Client: The target is a leucine-rich repeat domain-containing protein from Clostridium botulinum. Its site mixes aromatic and aliphatic side chains with acids and bases, so a binder must cover greasy patches while accommodating nearby charges.

The target sequence is: MGENSEMFKDPKLKQAIRIKLNKYTDDILKSDVEKIVSLSVCYTQIENIDGIENLTNLKELLLSGNQIANINSLEKLTNLERLALDNNKINDISALKGLVNLKQLFLWENQISDISILKNLTNLNVLLLTSNQISDISVLKGLNKLNKLIICDNRINEYDIEELKKALPGCSIE

My starting minibinder is: GKIDLEPPRKILKEFANKDRPSSKKLLEKLNEATKGFSDEEMEKVLELAVDIFEERAKRLRSQ

Modelled complex:
Amino acid sequence: MGENSEMFKDPKLKQAIRIKLNKYTDDILKSDVEKIVSLSVCYTQIENIDGIENLTNLKELLLSGNQIANINSLEKLTNLERLALDNNKINDISALKGLVNLKQLFLWENQISDISILKNLTNLNVLLLTSNQISDISVLKGLNKLNKLIICDNRINEYDIEELKKALPGCSIE
Amino acid sequence: GKIDLEPPRKILKEFANKDRPSSKKLLEKLNEATKGFSDEEMEKVLELAVDIFEERAKRLRSQ
Repeated sequence: MGENSEMFKDPKLKQAIRIKLNKYTDDILKSDVEKIVSLSVCYTQIENIDGIENLTNLKELLLSGNQIANINSLEKLTNLERLALDNNKINDISALKGLVNLKQLFLWENQISDISILKNLTNLNVLLLTSNQISDISVLKGLNKLNKLIICDNRINEYDIEELKKALPGCSIE
Repeated sequence: GKIDLEPPRKILKEFANKDRPSSKKLLEKLNEATKGFSDEEMEKVLELAVDIFEERAKRLRSQ
């Protein structure tokens, strides 16, 4: 019993997993969560996402509107293609550096300033960074698959935005 | 198809408004408005947010 009863420390996250698995009373096994490809746990005041690292086949994860600050548990979810972390308490996104399959990344309404790791995420098609504390956007010039960037309400000067538009002429940049 | 997207749409528009209630209060309203939504229904809520924030960004840039 012991190992699986502690897989998820946050009871709201655990409940969302049980609902997804339709497994309300039995122990949650690693083999169960490996079947999960898509999960949404939004607006539920989650703080601790530890245990999420066991969902190794996740392609889509929506965690909008919680109280998450530490996202280290996401670092090996390399199958992720769509990740929503908007409206949280995140300032350090270094855990995302290996998530190279990400196509859609939603990070608005956090406390992010350093986006240098985004240079690794060359498959990004949609990126939302509105309402953070970003000033240096030079790394975004290499994101050649980017079609939509929303990055208003940051600390970016107009010249840098215009240079980015020249580097990414097919991208809608707001 | 049976869920109502108008309450989360209204709340997300308040998020996009510069003169808004605190984020905590708006997040609590979103929790209530999306209670019981499936993962697919929550994807629709995310898509609403993207559209609303994009529209707001375009208005701000034109000012």

Consultant: All structures and binding changes here are computed from modelled interfaces, not measured. Each step is compared with the template, the best design so far. Mutated residues are the binder's, and the partners they touch are the target's.

Client: Take L12D+F53M first. Leu12 in helix 1 grazes target Tyr43, and Phe53 in helix 3 rests on Trp108.

Consultant: The pair ranks far lower, and no reliable pose emerges. Losing an aromatic partner for Trp108 could hurt, as could putting a charge in place of leucine.

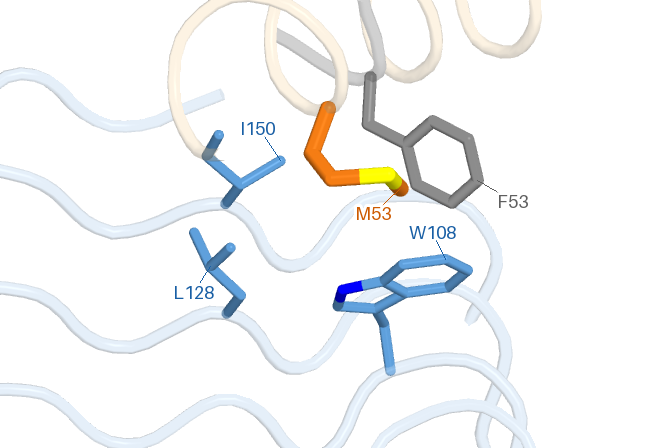
F53M near target Trp108, Leu128 and Ile150, with the old side chain gray, the new one orange and target residues blue. Here and below, any dashes link polar atoms that lie close in one sampled model; the text follows the consensus of the predictions, so the two can differ.

Client: What about E43L+A57I? In helix 3, Glu43 sits against the like-charged target Glu60, and Ala57 touches Cys152 and Glu174.

Consultant: This comes out behind in the prediction. Leu43 meets Leu62 and Arg82, and Ile57 keeps alanine's partners, but binder Lys58 leaves Glu174. Bulk at 57 may outweigh any relief from repulsion.

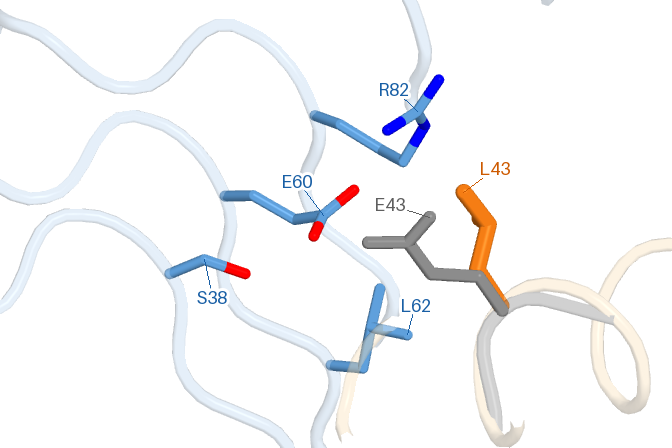
E43L beside target Ser38, Glu60, Leu62 and Arg82.

Client: And G1M+L46E? Gly1 has no lasting contact, while Leu46 in helix 3 nestles among target Leu62, Ala84, Phe106 and Trp108.

Consultant: The modelled interaction gets weaker. Met1 remains uninvolved. Glu46 hydrogen-bonds to Ser64 but keeps only Phe106 of the old partners and approaches Asp86. An acid probably suits this greasy patch poorly.

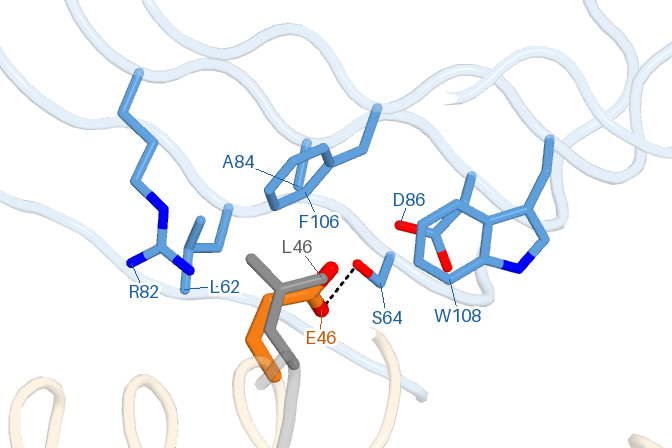
L46E among target Leu62, Ser64, Arg82, Ala84, Asp86, Phe106 and Trp108.

Client: How does V50W+A57Y fare? Val50 in helix 3 touches target Phe106 and Leu128; Ala57 faces Cys152 and Glu174.

Consultant: It is predicted to diminish binding sharply, and the placement becomes uncertain. Two large rings may keep the helix from settling.

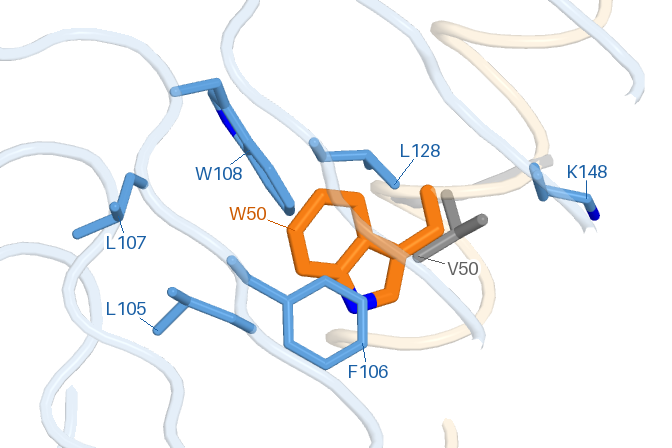
V50W laid onto the earlier design's pose, near target Leu105, Phe106, Leu107, Trp108, Leu128 and Lys148.

Client: Consider E43I+F53Y, with Glu43 beside target Glu60 and Phe53 on Trp108.

Consultant: That ranks higher and becomes the template. Ile43 lies against Leu62 and Arg82, while Tyr53 keeps Trp108 and adds Thr130. Less acid-acid repulsion and broader aromatic contact are both plausible reasons.

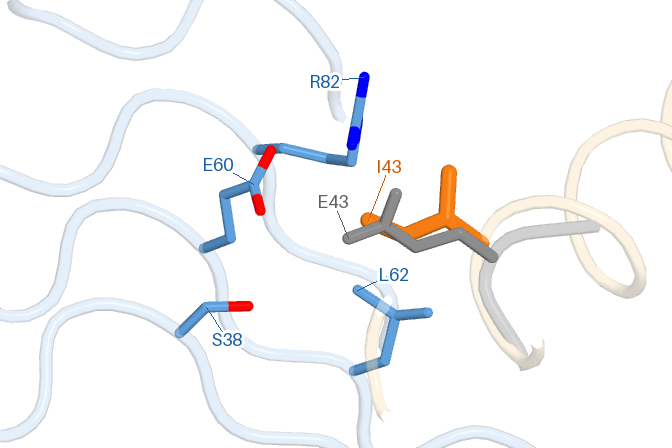
E43I beside target Ser38, Glu60, Leu62 and Arg82.

Client: What of L30F+R56Y? Leu30 in helix 2 leans on target Tyr43, and Arg56 in helix 3 forms a salt bridge with Asp153.

Consultant: The modelled interaction gets much weaker. Phe30 still meets Tyr43, but Tyr56 trades the salt bridge for contact with Cys152, which is likely a poor exchange.

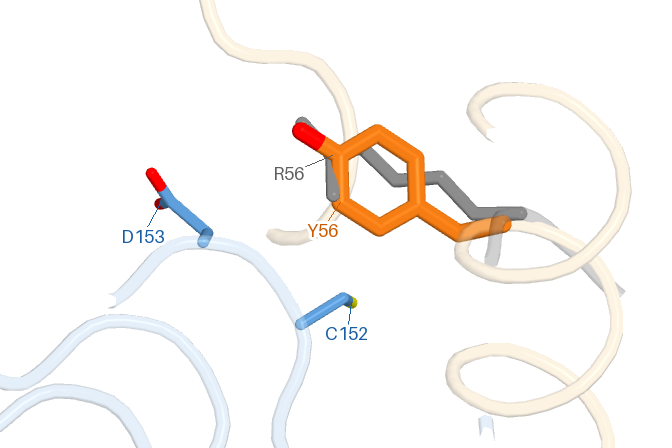
R56Y near target Cys152 and Asp153.

Client: And E54K+K58T in helix 3? Glu54 pairs with target Lys148 and touches Ile150, while Lys58 lies against Glu174.

Consultant: It comes out far behind in the prediction, without a dependable pose. Lysine at 54 would face another positive charge, and threonine at 58 removes a base near an acid.

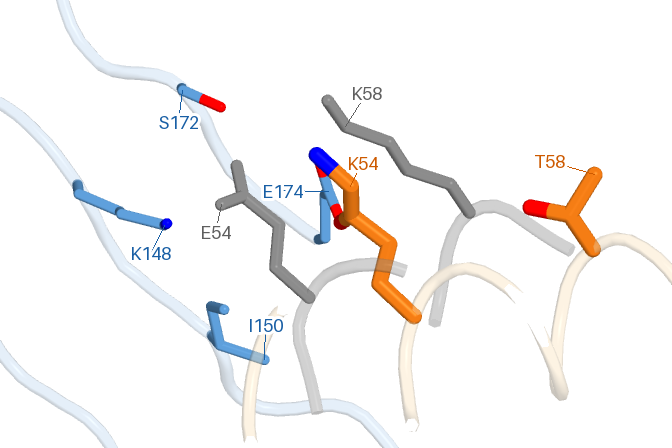
E54K and K58T near target Lys148, Ile150, Ser172 and Glu174.

Client: Next is D39E+A49M, also in helix 3. Asp39 forms a salt bridge with target Lys20, touches Leu39 and Ser40, and hydrogen-bonds to Ser40's backbone. Ala49 meets Trp108.

Consultant: This ranks lower. Both residues keep their partners, and Glu39 adds Ser38, but binder Ile43 loses Leu62 and binder Leu46 loses Trp108. The longer side chains may nudge the helix out of place.

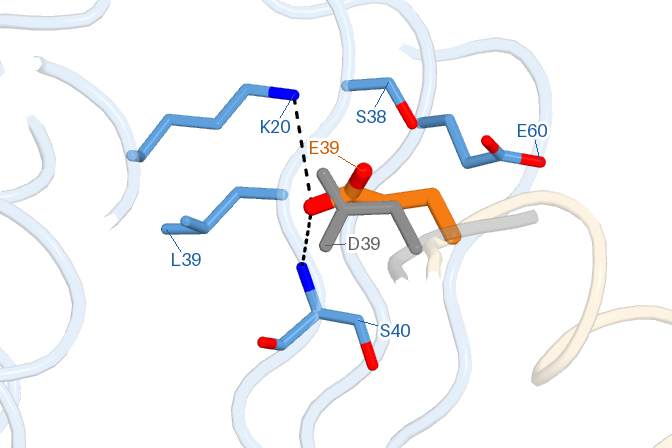
D39E among target Lys20, Ser38, Leu39, Ser40 and Glu60.

Client: How about L30P+D39N? Leu30 touches target Tyr43, and Asp39 links Lys20 and Ser40.

Consultant: These are predicted to diminish binding greatly. Asn39 hydrogen-bonds to Ser38 and Ser40 but has no salt bridge. Pro30 still touches Tyr43, though binder Leu27 no longer does. Both the lost charge and proline's tendency to distort helices could contribute.

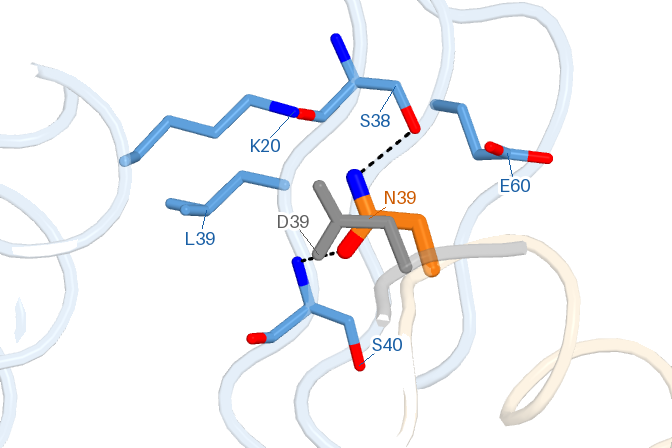
D39N among target Lys20, Ser38, Leu39, Ser40 and Glu60.

Client: Take F15Y+R20H. Phe15 in helix 1 touches target Asn87, and the loop residue Arg20 now simply rests against Glu109.

Consultant: It ranks about level, so the template stays. Tyr15 adds a hydrogen bond to Asn87 and reaches Glu109, while His20 disengages. The changes may cancel, or both may matter little.

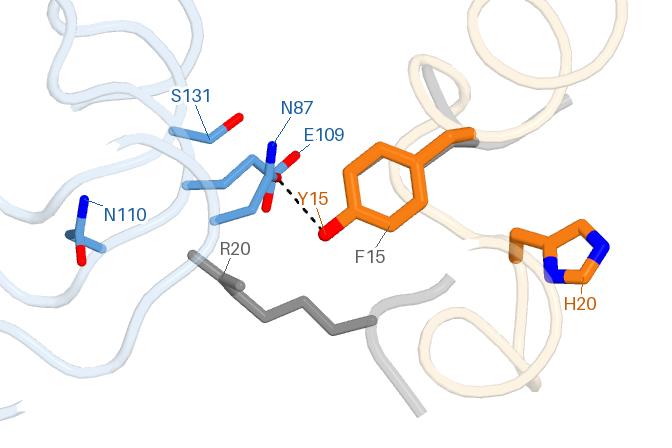
F15Y and R20H near target Asn87, Glu109, Asn110 and Ser131.

Client: What happens with A57W+R61G? Ala57 touches target Cys152 and Glu174, and Arg61, late in helix 3, forms a salt bridge with Glu174.

Consultant: The design ranks much lower. Trp57 reaches Thr130, Ile150 and Cys152, but Gly61 holds nothing, and binder Arg56 loses Asp153. The ring's extra contact apparently cannot make up for the broken salt bridges.

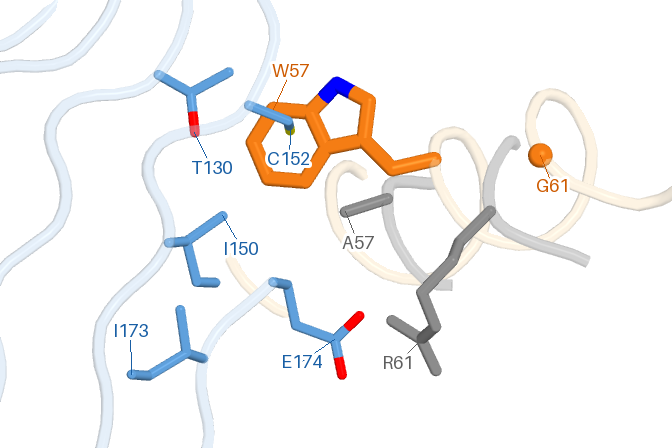
A57W and R61G near target Thr130, Ile150, Cys152, Ile173 and Glu174.

Client: And R20L+L27S? Arg20 rests on target Glu109, and Leu27 in helix 2 on Tyr43.

Consultant: The pair is predicted to boost binding and becomes the template. Leu20 has no lasting partner, while Ser27 keeps Tyr43 and hydrogen-bonds to Gly65's backbone. Elsewhere, binder Ile43 shifts to Glu60 and binder Phe15 leaves Asn87. A smaller residue at 27 may fit better, though neither mutation is isolated.

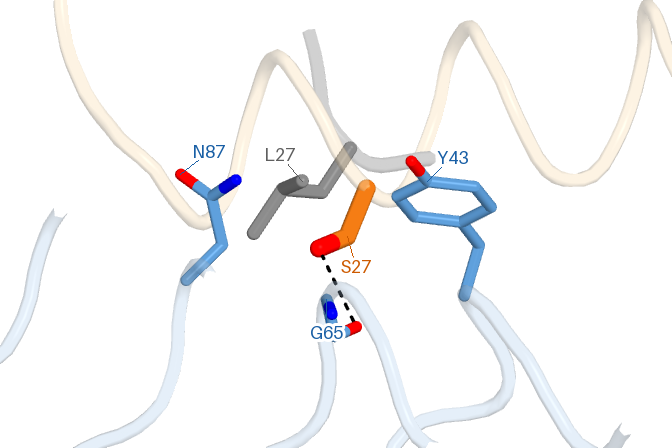
L27S beside target Tyr43, Gly65 and Asn87.

Client: What about F15Y+E54M? Phe15 now touches target Glu109, and Glu54 meets Ile150 and pairs with Lys148.

Consultant: The modelled interaction gets weaker. Tyr15 hydrogen-bonds to Glu109, and Met54 touches Lys148, Ile150 and Glu174. Since Tyr15 appeared earlier in a level result, the missing salt bridge is the likelier cause.

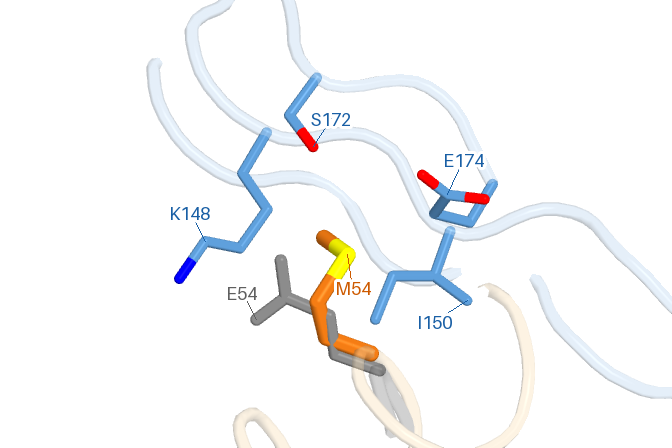
E54M near target Lys148, Ile150, Ser172 and Glu174.

Client: Consider L12E+R56H. Leu12 only brushes target Tyr43, while Arg56 pairs with Asp153.

Consultant: That falls far behind in the prediction. Neither new residue holds a contact, and binder Ser27 loses Tyr43 and Gly65, although binder Glu47 gains a salt bridge to Arg82. Losing the Asp153 pairing may matter, but a charge at 12 could also unsettle the binder's fold.

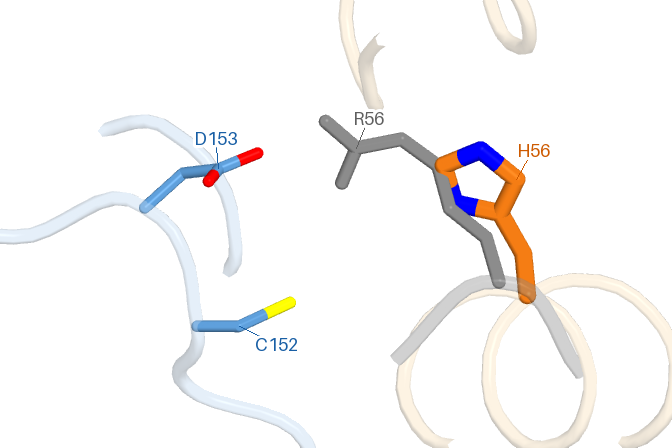
R56H near target Cys152 and Asp153.

Client: How does S27A+I43V do? Ser27 touches target Tyr43 and bonds to Gly65's backbone, and Ile43 lies against Glu60.

Consultant: Predicted binding is essentially unchanged, and the template stays. Ala27 keeps Tyr43, while Val43 just skims Glu60, Leu62 and Arg82. The hydrogen bond at 27 therefore seems dispensable.

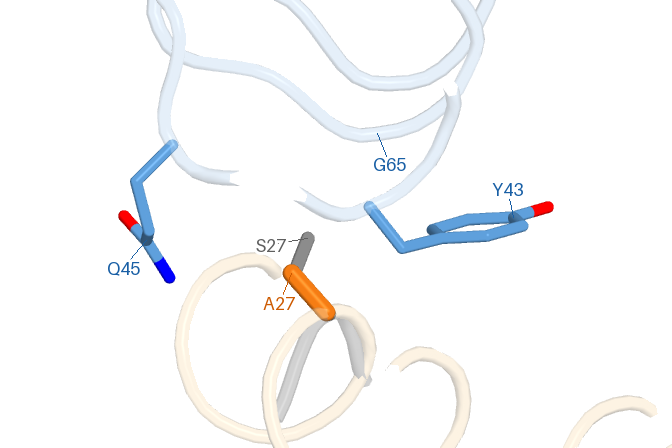
S27A near target Tyr43, Gln45 and Gly65.

Client: And L46H+V50L? Leu46 sits among target Leu62, Ala84, Phe106 and Trp108, with Val50 on Phe106 and Leu128.

Consultant: It ranks lower. His46 bonds to Ser64 but gives up Trp108, and Leu50 moves to Val126, Lys148 and Ile150. Added polarity at 46 and extra length at 50 may both spoil the central fit.

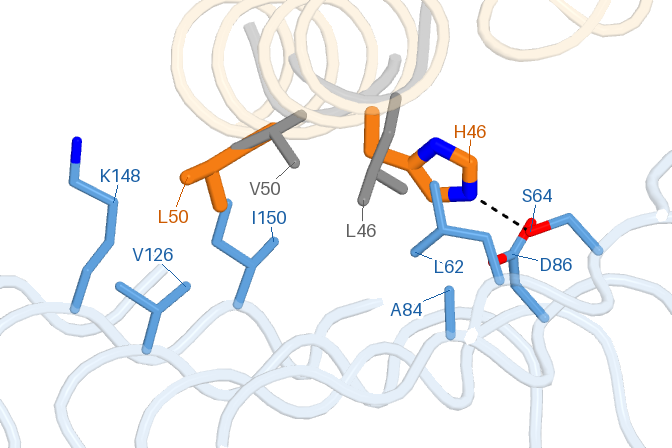
L46H and V50L among target Leu62, Ser64, Ala84, Asp86, Val126, Lys148 and Ile150.

Client: What of I43E+Y53F? Ile43 touches target Glu60, and Tyr53 spans Trp108 and Thr130.

Consultant: This reversion is predicted to diminish binding. Glu43 forms a salt bridge with Arg82 but again sits near Glu60. Phe53 lacks Thr130, and binder Leu46 and Ala49 lose Trp108. That supports the earlier pair without separating its members.

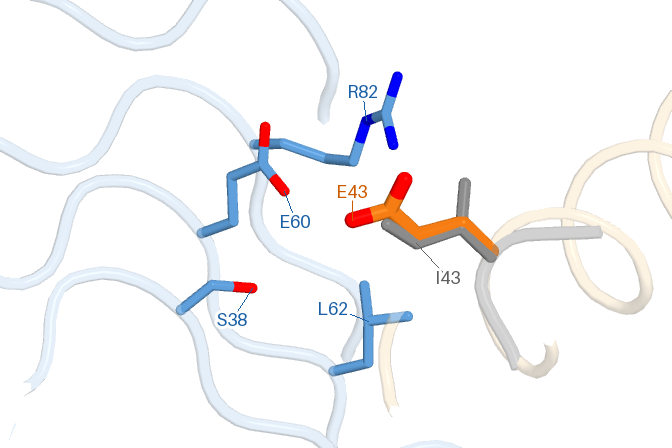
I43E beside target Ser38, Glu60, Leu62 and Arg82.

Client: Which design is best overall?

Consultant: The one carrying R20L+L27S+E43I+F53Y, which ranks far higher than the start and has a confidently predicted interface.

Its sequence is: GKIDLEPPRKILKEFANKDLPSSKKLSEKLNEATKGFSDEEMIKVLELAVDIYEERAKRLRSQ

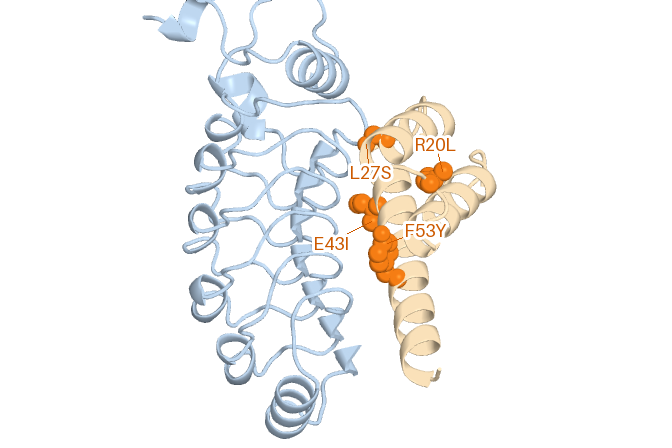
The final complex, with the target pale blue, the binder pale orange and side chains that differ from the start as orange spheres.

Client: So what does this target want from a binder?

Consultant: The predictions favor a helix with a compact, nonpolar middle and matched charges toward its ends, though paired mutations make individual roles inferences. Binder Leu46, Ala49 and Val50 cover the patch around target Phe106 and Trp108, and Tyr53 extends it to Thr130. At 43, isoleucine or valine suits the neighborhood of target Glu60.

The favored salt bridges join binder Asp39 to target Lys20, Glu54 to Lys148, Arg56 to Asp153 and Arg61 to Glu174. In helix 2, binder Leu30, Asn31 and a small residue at 27 meet target Tyr43. Binder positions 15 and 20 appear more tolerant.

Avoid removing or reversing those paired charges, placing acids at binder positions 12, 43 or 46, adding bulk at 49, 50 or 57, and putting proline in helix 2.